Reading a minibinder interface against an ABM domain protein

The target, an ABM domain-containing protein from Alphaproteobacteria: MIIITGKAVIEEKDREAFHPVALRQVTLSRTEPGCLTYGCYEDALERGTFLFYEEWKDQAAVDFHFQQTYCHEFMEAAGRLSSTKPVVTIRQVTGTETLG

The starting design, a 79-residue minibinder: MKVKYLKFKLSENLEIMSGPIEKGYSVIIFEKLEEGPFYIAANFVYSKEEVKKLEEADLTEEELKEVIRKKAREVLASQ

Co-folded model of the target and the binder:
Amino acid sequence: MIIITGKAVIEEKDREAFHPVALRQVTLSRTEPGCLTYGCYEDALERGTFLFYEEWKDQAAVDFHFQQTYCHEFMEAAGRLSSTKPVVTIRQVTGTETLG
Amino acid sequence: MKVKYLKFKLSENLEIMSGPIEKGYSVIIFEKLEEGPFYIAANFVYSKEEVKKLEEADLTEEELKEVIRKKAREVLASQ
């Protein structure tokens, strides 16, 4: 299992342009067979700070995801509209324990 | 060739992901630190007109990658 997080900071003037691209990214990513989880969350204290949290089956699922046209449209928009350079973290999961 | 998804090195710590989008062809330059996150160091878009010219040149995949590398270096140098 692979966890991907992405962080972007969208200023108020750019939210209208960013929202539909982010919505499309979440919606379509959730339809991918290799996608276990895909969500977009705004920081409760820092308006405009968005976290994308993603869980993927394996490397093949990640590779397929990054080949999608809508994923490239999303990355282009994030790079253009974010006031800071977007940060992407990819982590390999060696074990999982669920409490509750 | 027609433009398509490509993933290739620009240098040891810089990787390019490029792919078609509605307004043309997107190029994203990722910077990877050994134990750190990736950053989108820069990005640019070839317009539909520029894509048409690239495709009319009938480049091989390696030739297209080298065209992209040259422009990526120029973009990074201008920051």

The site combined a helical face of the target, running from Phe66 to Arg80, with a loop and strand from Lys85 to Arg91. In the starting model, the binder's fourth strand paired with the target's backbone at Pro86 and Val88, while side chains from its strands and loops rested against the helical face. All structures and outcomes here are model predictions, so experiments could tell a different story. Each variant made one swap in the best design so far and was compared with it.

1. I21L, in the binder's second strand, was predicted to be very harmful. Leucine lay against the target's His72 and Glu73, as isoleucine had, but binder Phe38 lost target Ile90 and binder Asn43 lost target Gly79. Isoleucine branches at its first side-chain carbon, a shape that suits strands, so moving the branch outward may have disturbed the fit.

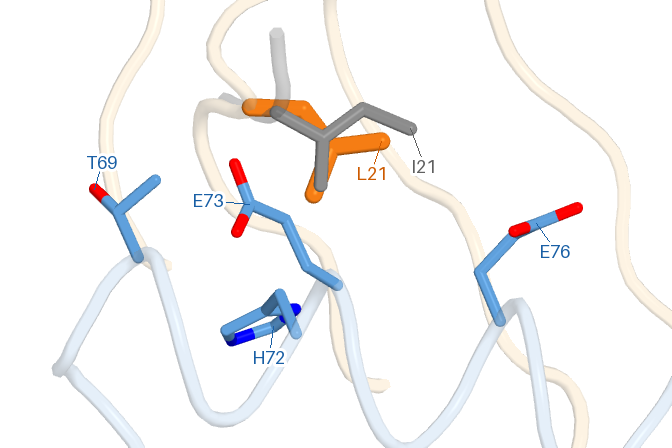
I21L near target His72 and Glu73, with the old side chain in gray, the new one in orange and target residues in blue. Here and below, any dashes link polar atoms that lie close in one sampled model; some don't hold up in repeat predictions, and the text doesn't count them.

2. With N43L, in the fourth strand, the modelled interface deteriorated. Leucine kept asparagine's contact with target Gly79 and added Glu76, while binder Ser26 gained a hydrogen bond to target His72. The extra contacts did not pay off, perhaps because a greasy side chain is a poor neighbor for a charged glutamate.

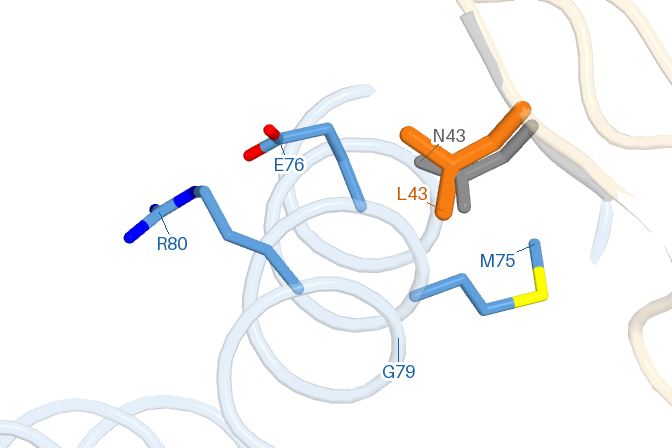
N43L beside target Glu76 and Gly79.

3. F30Q, in the third strand, was expected to reduce affinity sharply. Phenylalanine had only grazed the target's Met75 and Val88, yet with glutamine the complex could not be modelled reliably. The ring may have supported the binder's own fold, or sheltered a hydrophobic patch where a polar amide would be unwelcome.

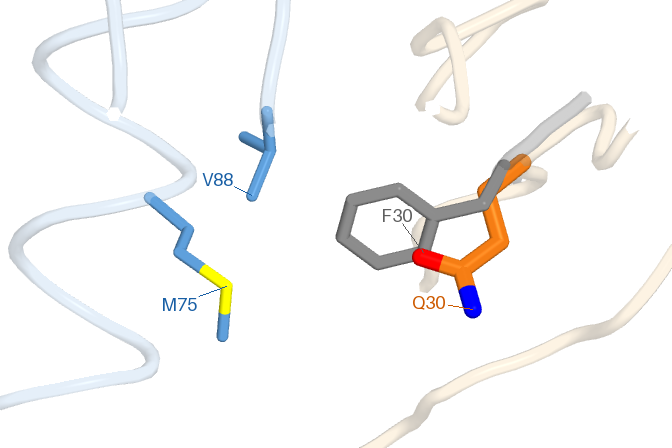
F30Q near target Met75 and Val88.

4. S26I, also in the third strand, was predicted to be harmful. Serine had sat just within reach of target His72 and Glu76, and isoleucine pressed against Glu76. Some contacts appeared elsewhere, but binder Phe38, Asn43 and Val45 lost their partners at target Ile90, Gly79 and Glu76. The added bulk may have nudged the surfaces out of alignment.

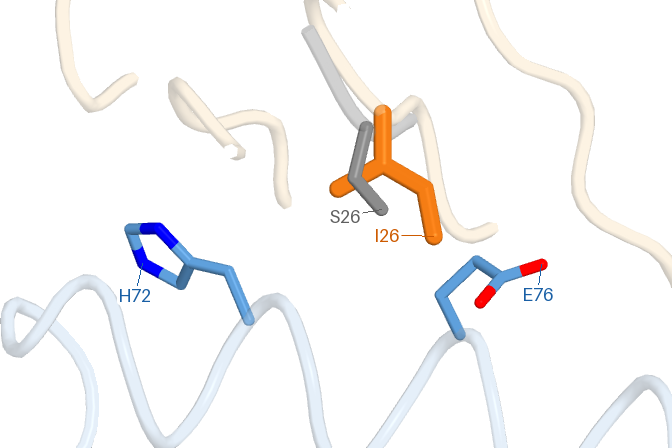
S26I facing target His72 and Glu76.

5. The modelled interface deteriorated badly with G19L, in the second strand. Glycine had made only glancing contact with target His72, and the leucine variant found no dependable binding position. Glycine takes up little room and allows unusual backbone angles, and either property could have mattered here.

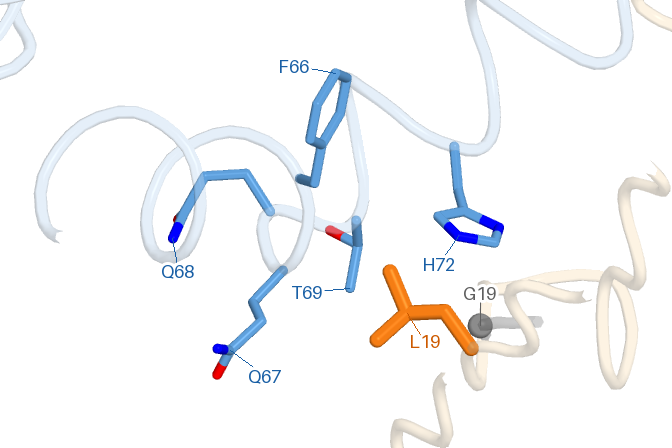
G19L near target Phe66, Thr69 and His72.

6. M17S, in the same strand, was expected to reduce affinity greatly. Methionine had rested against the target's Phe66, a natural partner for a long nonpolar side chain. With serine, the binder's placement became uncertain, plausibly because so short and polar a residue could not cover the ring.

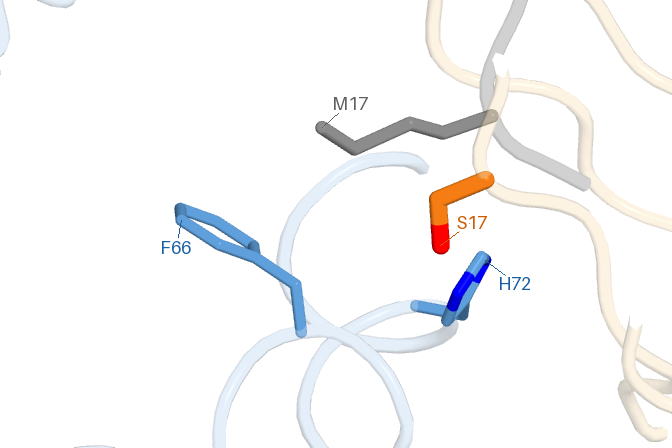
M17S near target Phe66 and His72.

7. M17F was predicted to be strongly harmful. Phenylalanine could in principle have stacked with target Phe66, but no trustworthy complex emerged. Taken with the serine result, this suggested that hydrophobicity alone was not enough, and that methionine's slim, flexible shape fitted where a rigid ring did not.

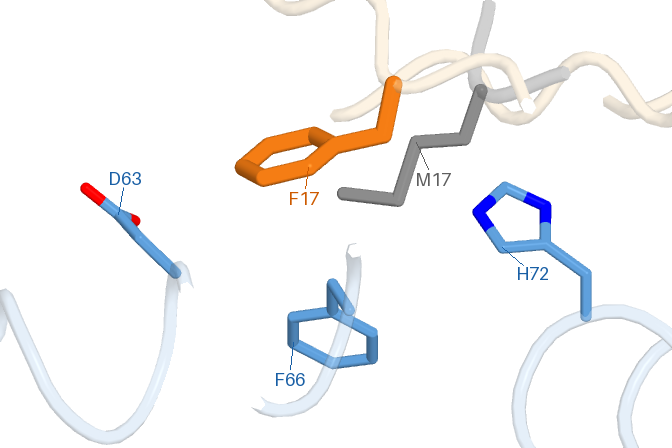
M17F near target Asp63, Phe66 and His72.

8. I40S, in the fourth strand, was predicted to be harmless, with no real gain, and was not kept. Isoleucine had both leaned on target Pro86 and made a backbone hydrogen bond to it, whereas serine only brushed Lys85 and Pro86. The binder shifted, losing the backbone bond between its Phe38 and target Val88 but forming a salt bridge from its Lys7 to target Asp63. That and new contacts with target Glu76 may have offset the weaker strand pairing.

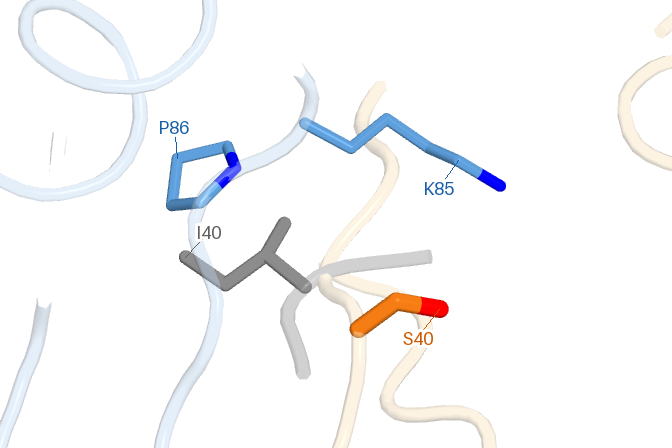
I40S near target Lys85 and Pro86, with the old binder laid onto the new pose.

9. Y39F, one position earlier in that strand, made the modelled interface deteriorate. Without tyrosine's hydroxyl, the ring still met target Val87 and also reached Lys85, but binder Phe38, Asn43 and Val45 all lost contacts. A purely nonpolar group may have been a poor match for a spot so near the lysine's charge.

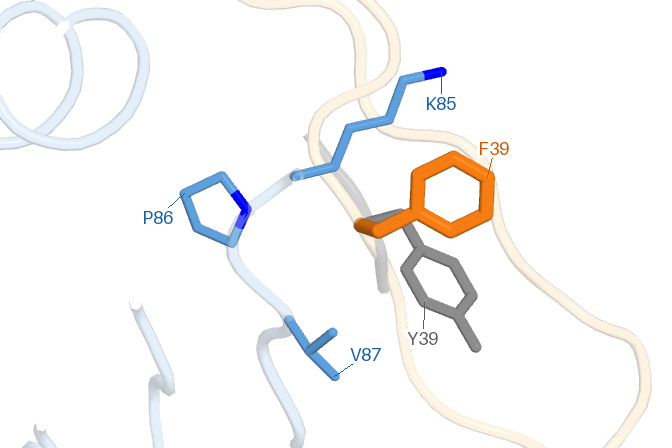
Y39F beside target Lys85 and Val87.

10. N43I was expected to reduce affinity. Isoleucine traded asparagine's contact with target Gly79 for one with Glu76, and binder Ser26 again hydrogen-bonded to target His72. Both hydrophobic replacements at position 43 thus reached the glutamate and fared worse, suggesting that the small polar amide suited this spot better.

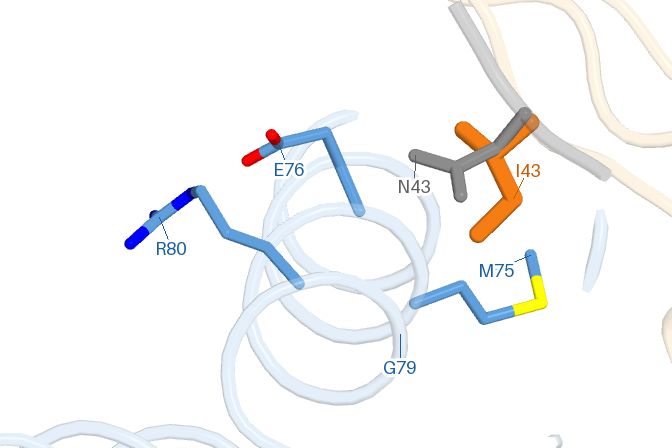
N43I beside target Glu76 and Gly79.

11. S26T was predicted to be harmful. Threonine kept serine's hydroxyl and added a methyl group, making firmer contact with target His72 and Glu76. As with isoleucine here, however, the binder lost its contacts from Phe38 to target Ile90 and from Asn43 to target Gly79. Even a small branch seemed to be too much at this position.

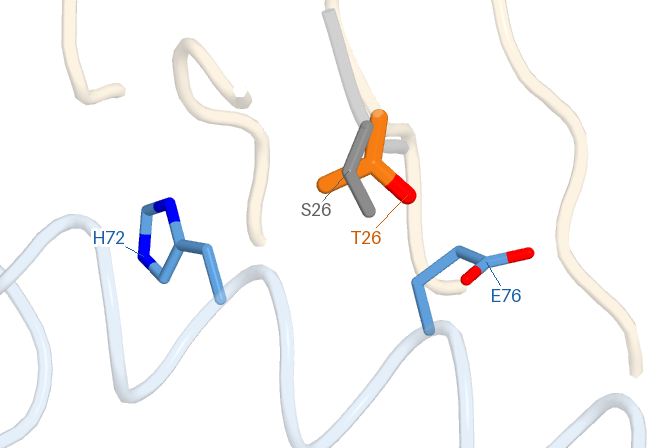
S26T facing target His72 and Glu76.

12. A41L, in the fourth strand, left the modelled interface about as good as before and was not adopted. Leucine settled against target Lys85, which alanine had scarcely reached, while binder Asn43 slipped away from target Gly79. There was apparently room for a larger side chain, but little to gain from it.

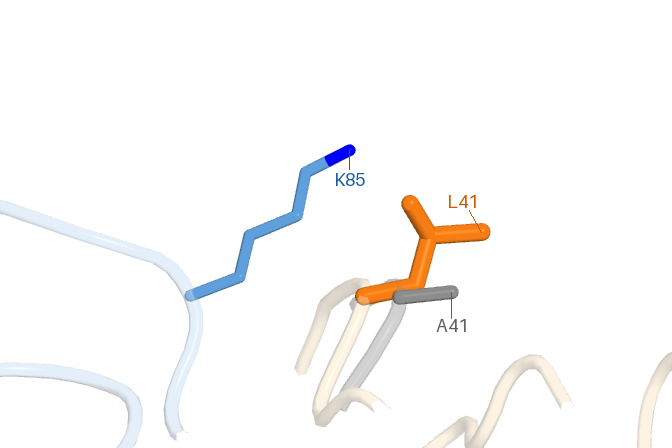
A41L next to target Lys85.

13. With Y39Q, the modelled interface improved greatly, and this variant became the best design so far. Glutamine gave up tyrosine's contact with target Val87 and lay along Lys85 instead. Phenylalanine had also reached that lysine, so the advantage probably came from having a flexible, polar side chain beside it. Binder Phe38 lost target Ile90 here too, so that loss alone was unlikely to explain the earlier setbacks.

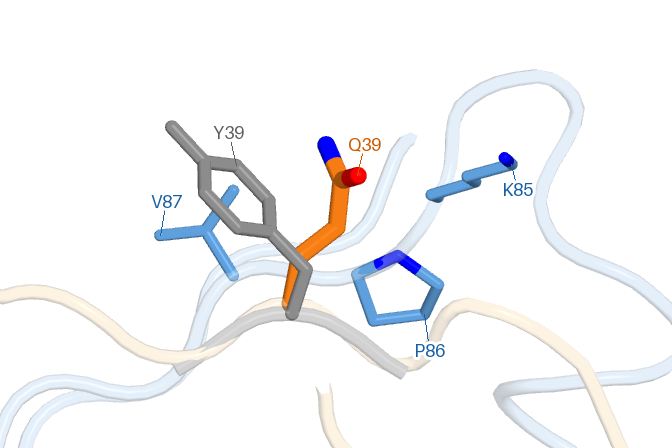
Y39Q beside target Lys85 and Val87.

14. V45L, further along the fourth strand of the new design, was expected to reduce affinity. Valine had sat against target Glu76, whereas leucine made no lasting contact with the target despite being longer. Valine's compact, strand-friendly shape probably placed its methyl groups where they could meet the glutamate's carbon chain.

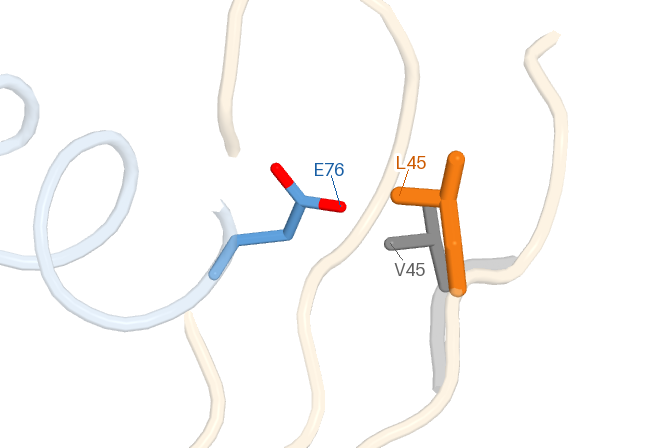
V45L near target Glu76.

15. I40M was predicted to be helpful and was carried forward alongside Y39Q. Methionine preserved the backbone hydrogen bond and side-chain contact with target Pro86, and extended to Met75 and Gly79 on the helix. Binder Lys23 also drew closer to target Glu76. A long, unbranched side chain seemed able to fill the nonpolar space between the target's loop and helix.

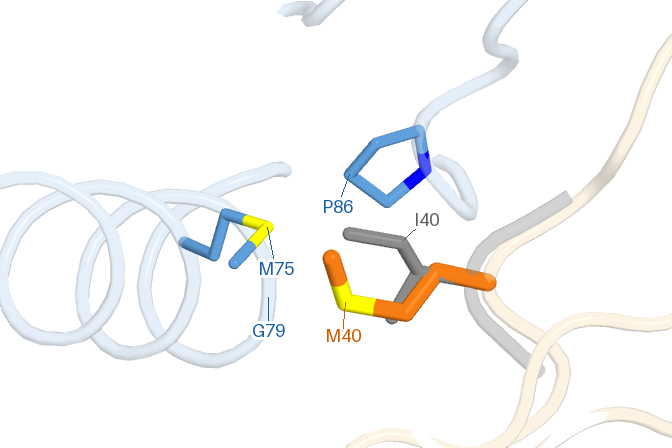
I40M among target Met75, Gly79 and Pro86.

16. P37K, at the start of the fourth strand, was expected to enhance affinity and joined the best design so far. Lysine retained proline's contact with target Val87 and added Thr89. New backbone-mediated hydrogen bonds linked binder Gly36 to target Ile90 and binder Glu35 to target Arg91. Proline restricts the backbone and lacks an amide hydrogen, so removing it probably let the pairing extend, perhaps mattering more than lysine's charge.

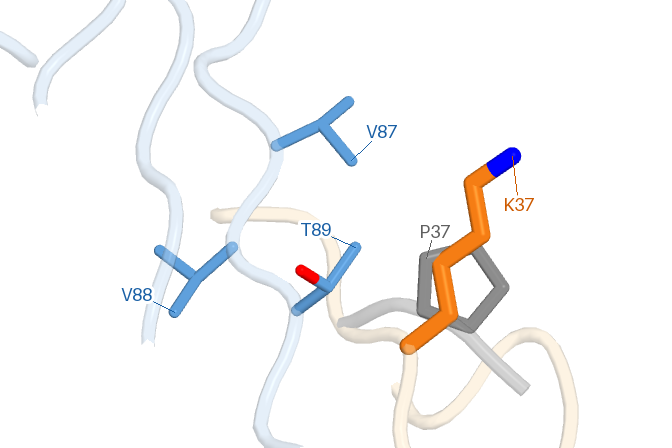
P37K alongside target Val87, Val88 and Thr89.

17. K23Q, in a binder loop, was predicted to be essentially neutral, and lysine stayed. Lysine had formed a salt bridge with target Glu76 but also sat near the like-charged Arg80. Glutamine made only faint contact with Glu76, giving up both attraction and repulsion, which may have roughly cancelled.

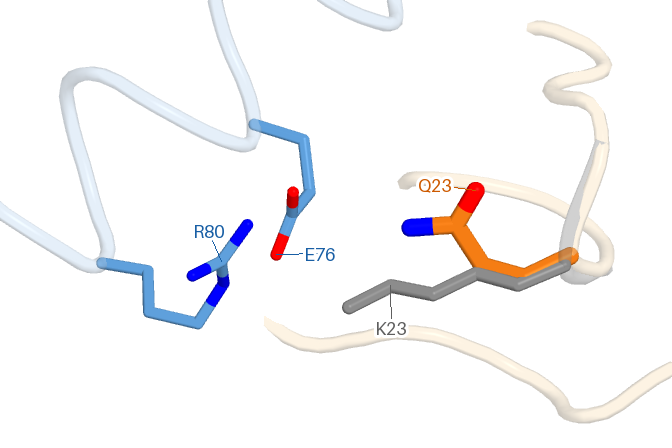
K23Q near target Glu76 and Arg80.

18. M40I, restoring the original residue, was predicted to be harmless, though methionine was retained. Isoleucine kept its hold on target Pro86 but no longer reached Met75 or Gly79, and binder Ala41 lost a hydrogen bond to target Lys85. Binder Phe30 now met target Met75, possibly compensating. Methionine's earlier advantage therefore looked uncertain once Lys37 was present.

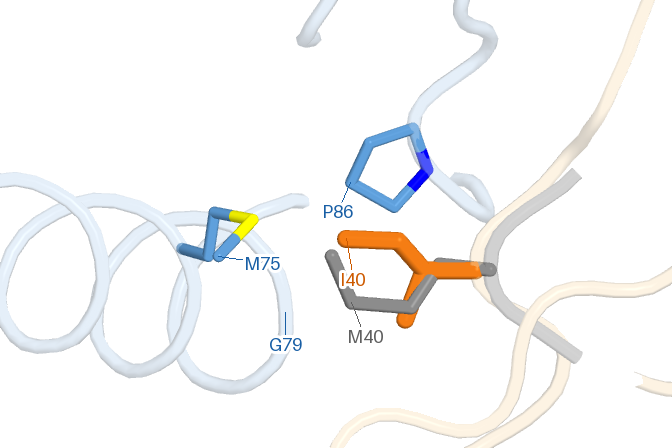
M40I among target Met75, Gly79 and Pro86.

19. G19L, now in the design carrying Lys37, Gln39 and Met40, made the modelled interface deteriorate. This time the complex could be modelled, with leucine against target His72 and binder Ile21 reaching target Thr69. Binder Tyr5 lost its own contact with that histidine, suggesting that leucine had crowded it out. Glycine was favored in both settings and stayed.

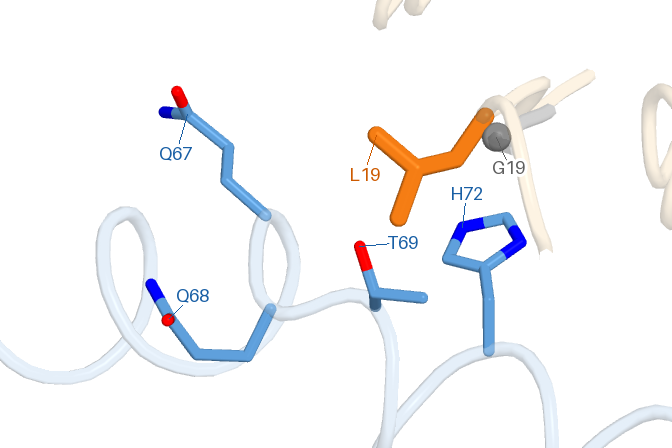
G19L near target Thr69 and His72.

The best design overall came from variant 16 and combined P37K, Y39Q and I40M. Its modelled interface was confidently placed and greatly improved over the start.

The final sequence: MKVKYLKFKLSENLEIMSGPIEKGYSVIIFEKLEEGKFQMAANFVYSKEEVKKLEEADLTEEELKEVIRKKAREVLASQ

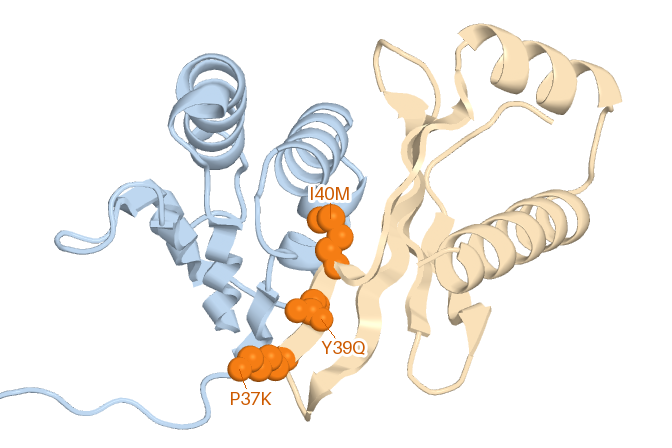
The final complex, with the target in pale blue, the binder in pale orange and the side chains that differ from the start as orange spheres.

For this target, the predictions favor a binder strand that pairs with the target's backbone from Pro86 through Ile90, using binder positions 36, 38 and 40. Along it, they favor lysine over proline at 37, Phe38 against target Ile90, and a flexible polar glutamine rather than an aromatic ring at 39, beside target Lys85. Methionine at 40 reaches target Met75 and Gly79, though isoleucine did about as well in the final setting.

On the helical face, the predictions favor preserving shape: flexible Met17 against target Phe66, Tyr5 and Ile21 around target His72, polar Asn43 by target Gly79 and compact Val45 by target Glu76. Binder Phe30 appears important despite little direct contact, while positions 23 and 41 look more forgiving. The swaps to avoid are those that add bulk at binder Gly19 or Ser26, put a hydrophobic residue at 43, or substitute leucine at 21 or 45. Several of these touched more of the target and were still predicted to bind less well.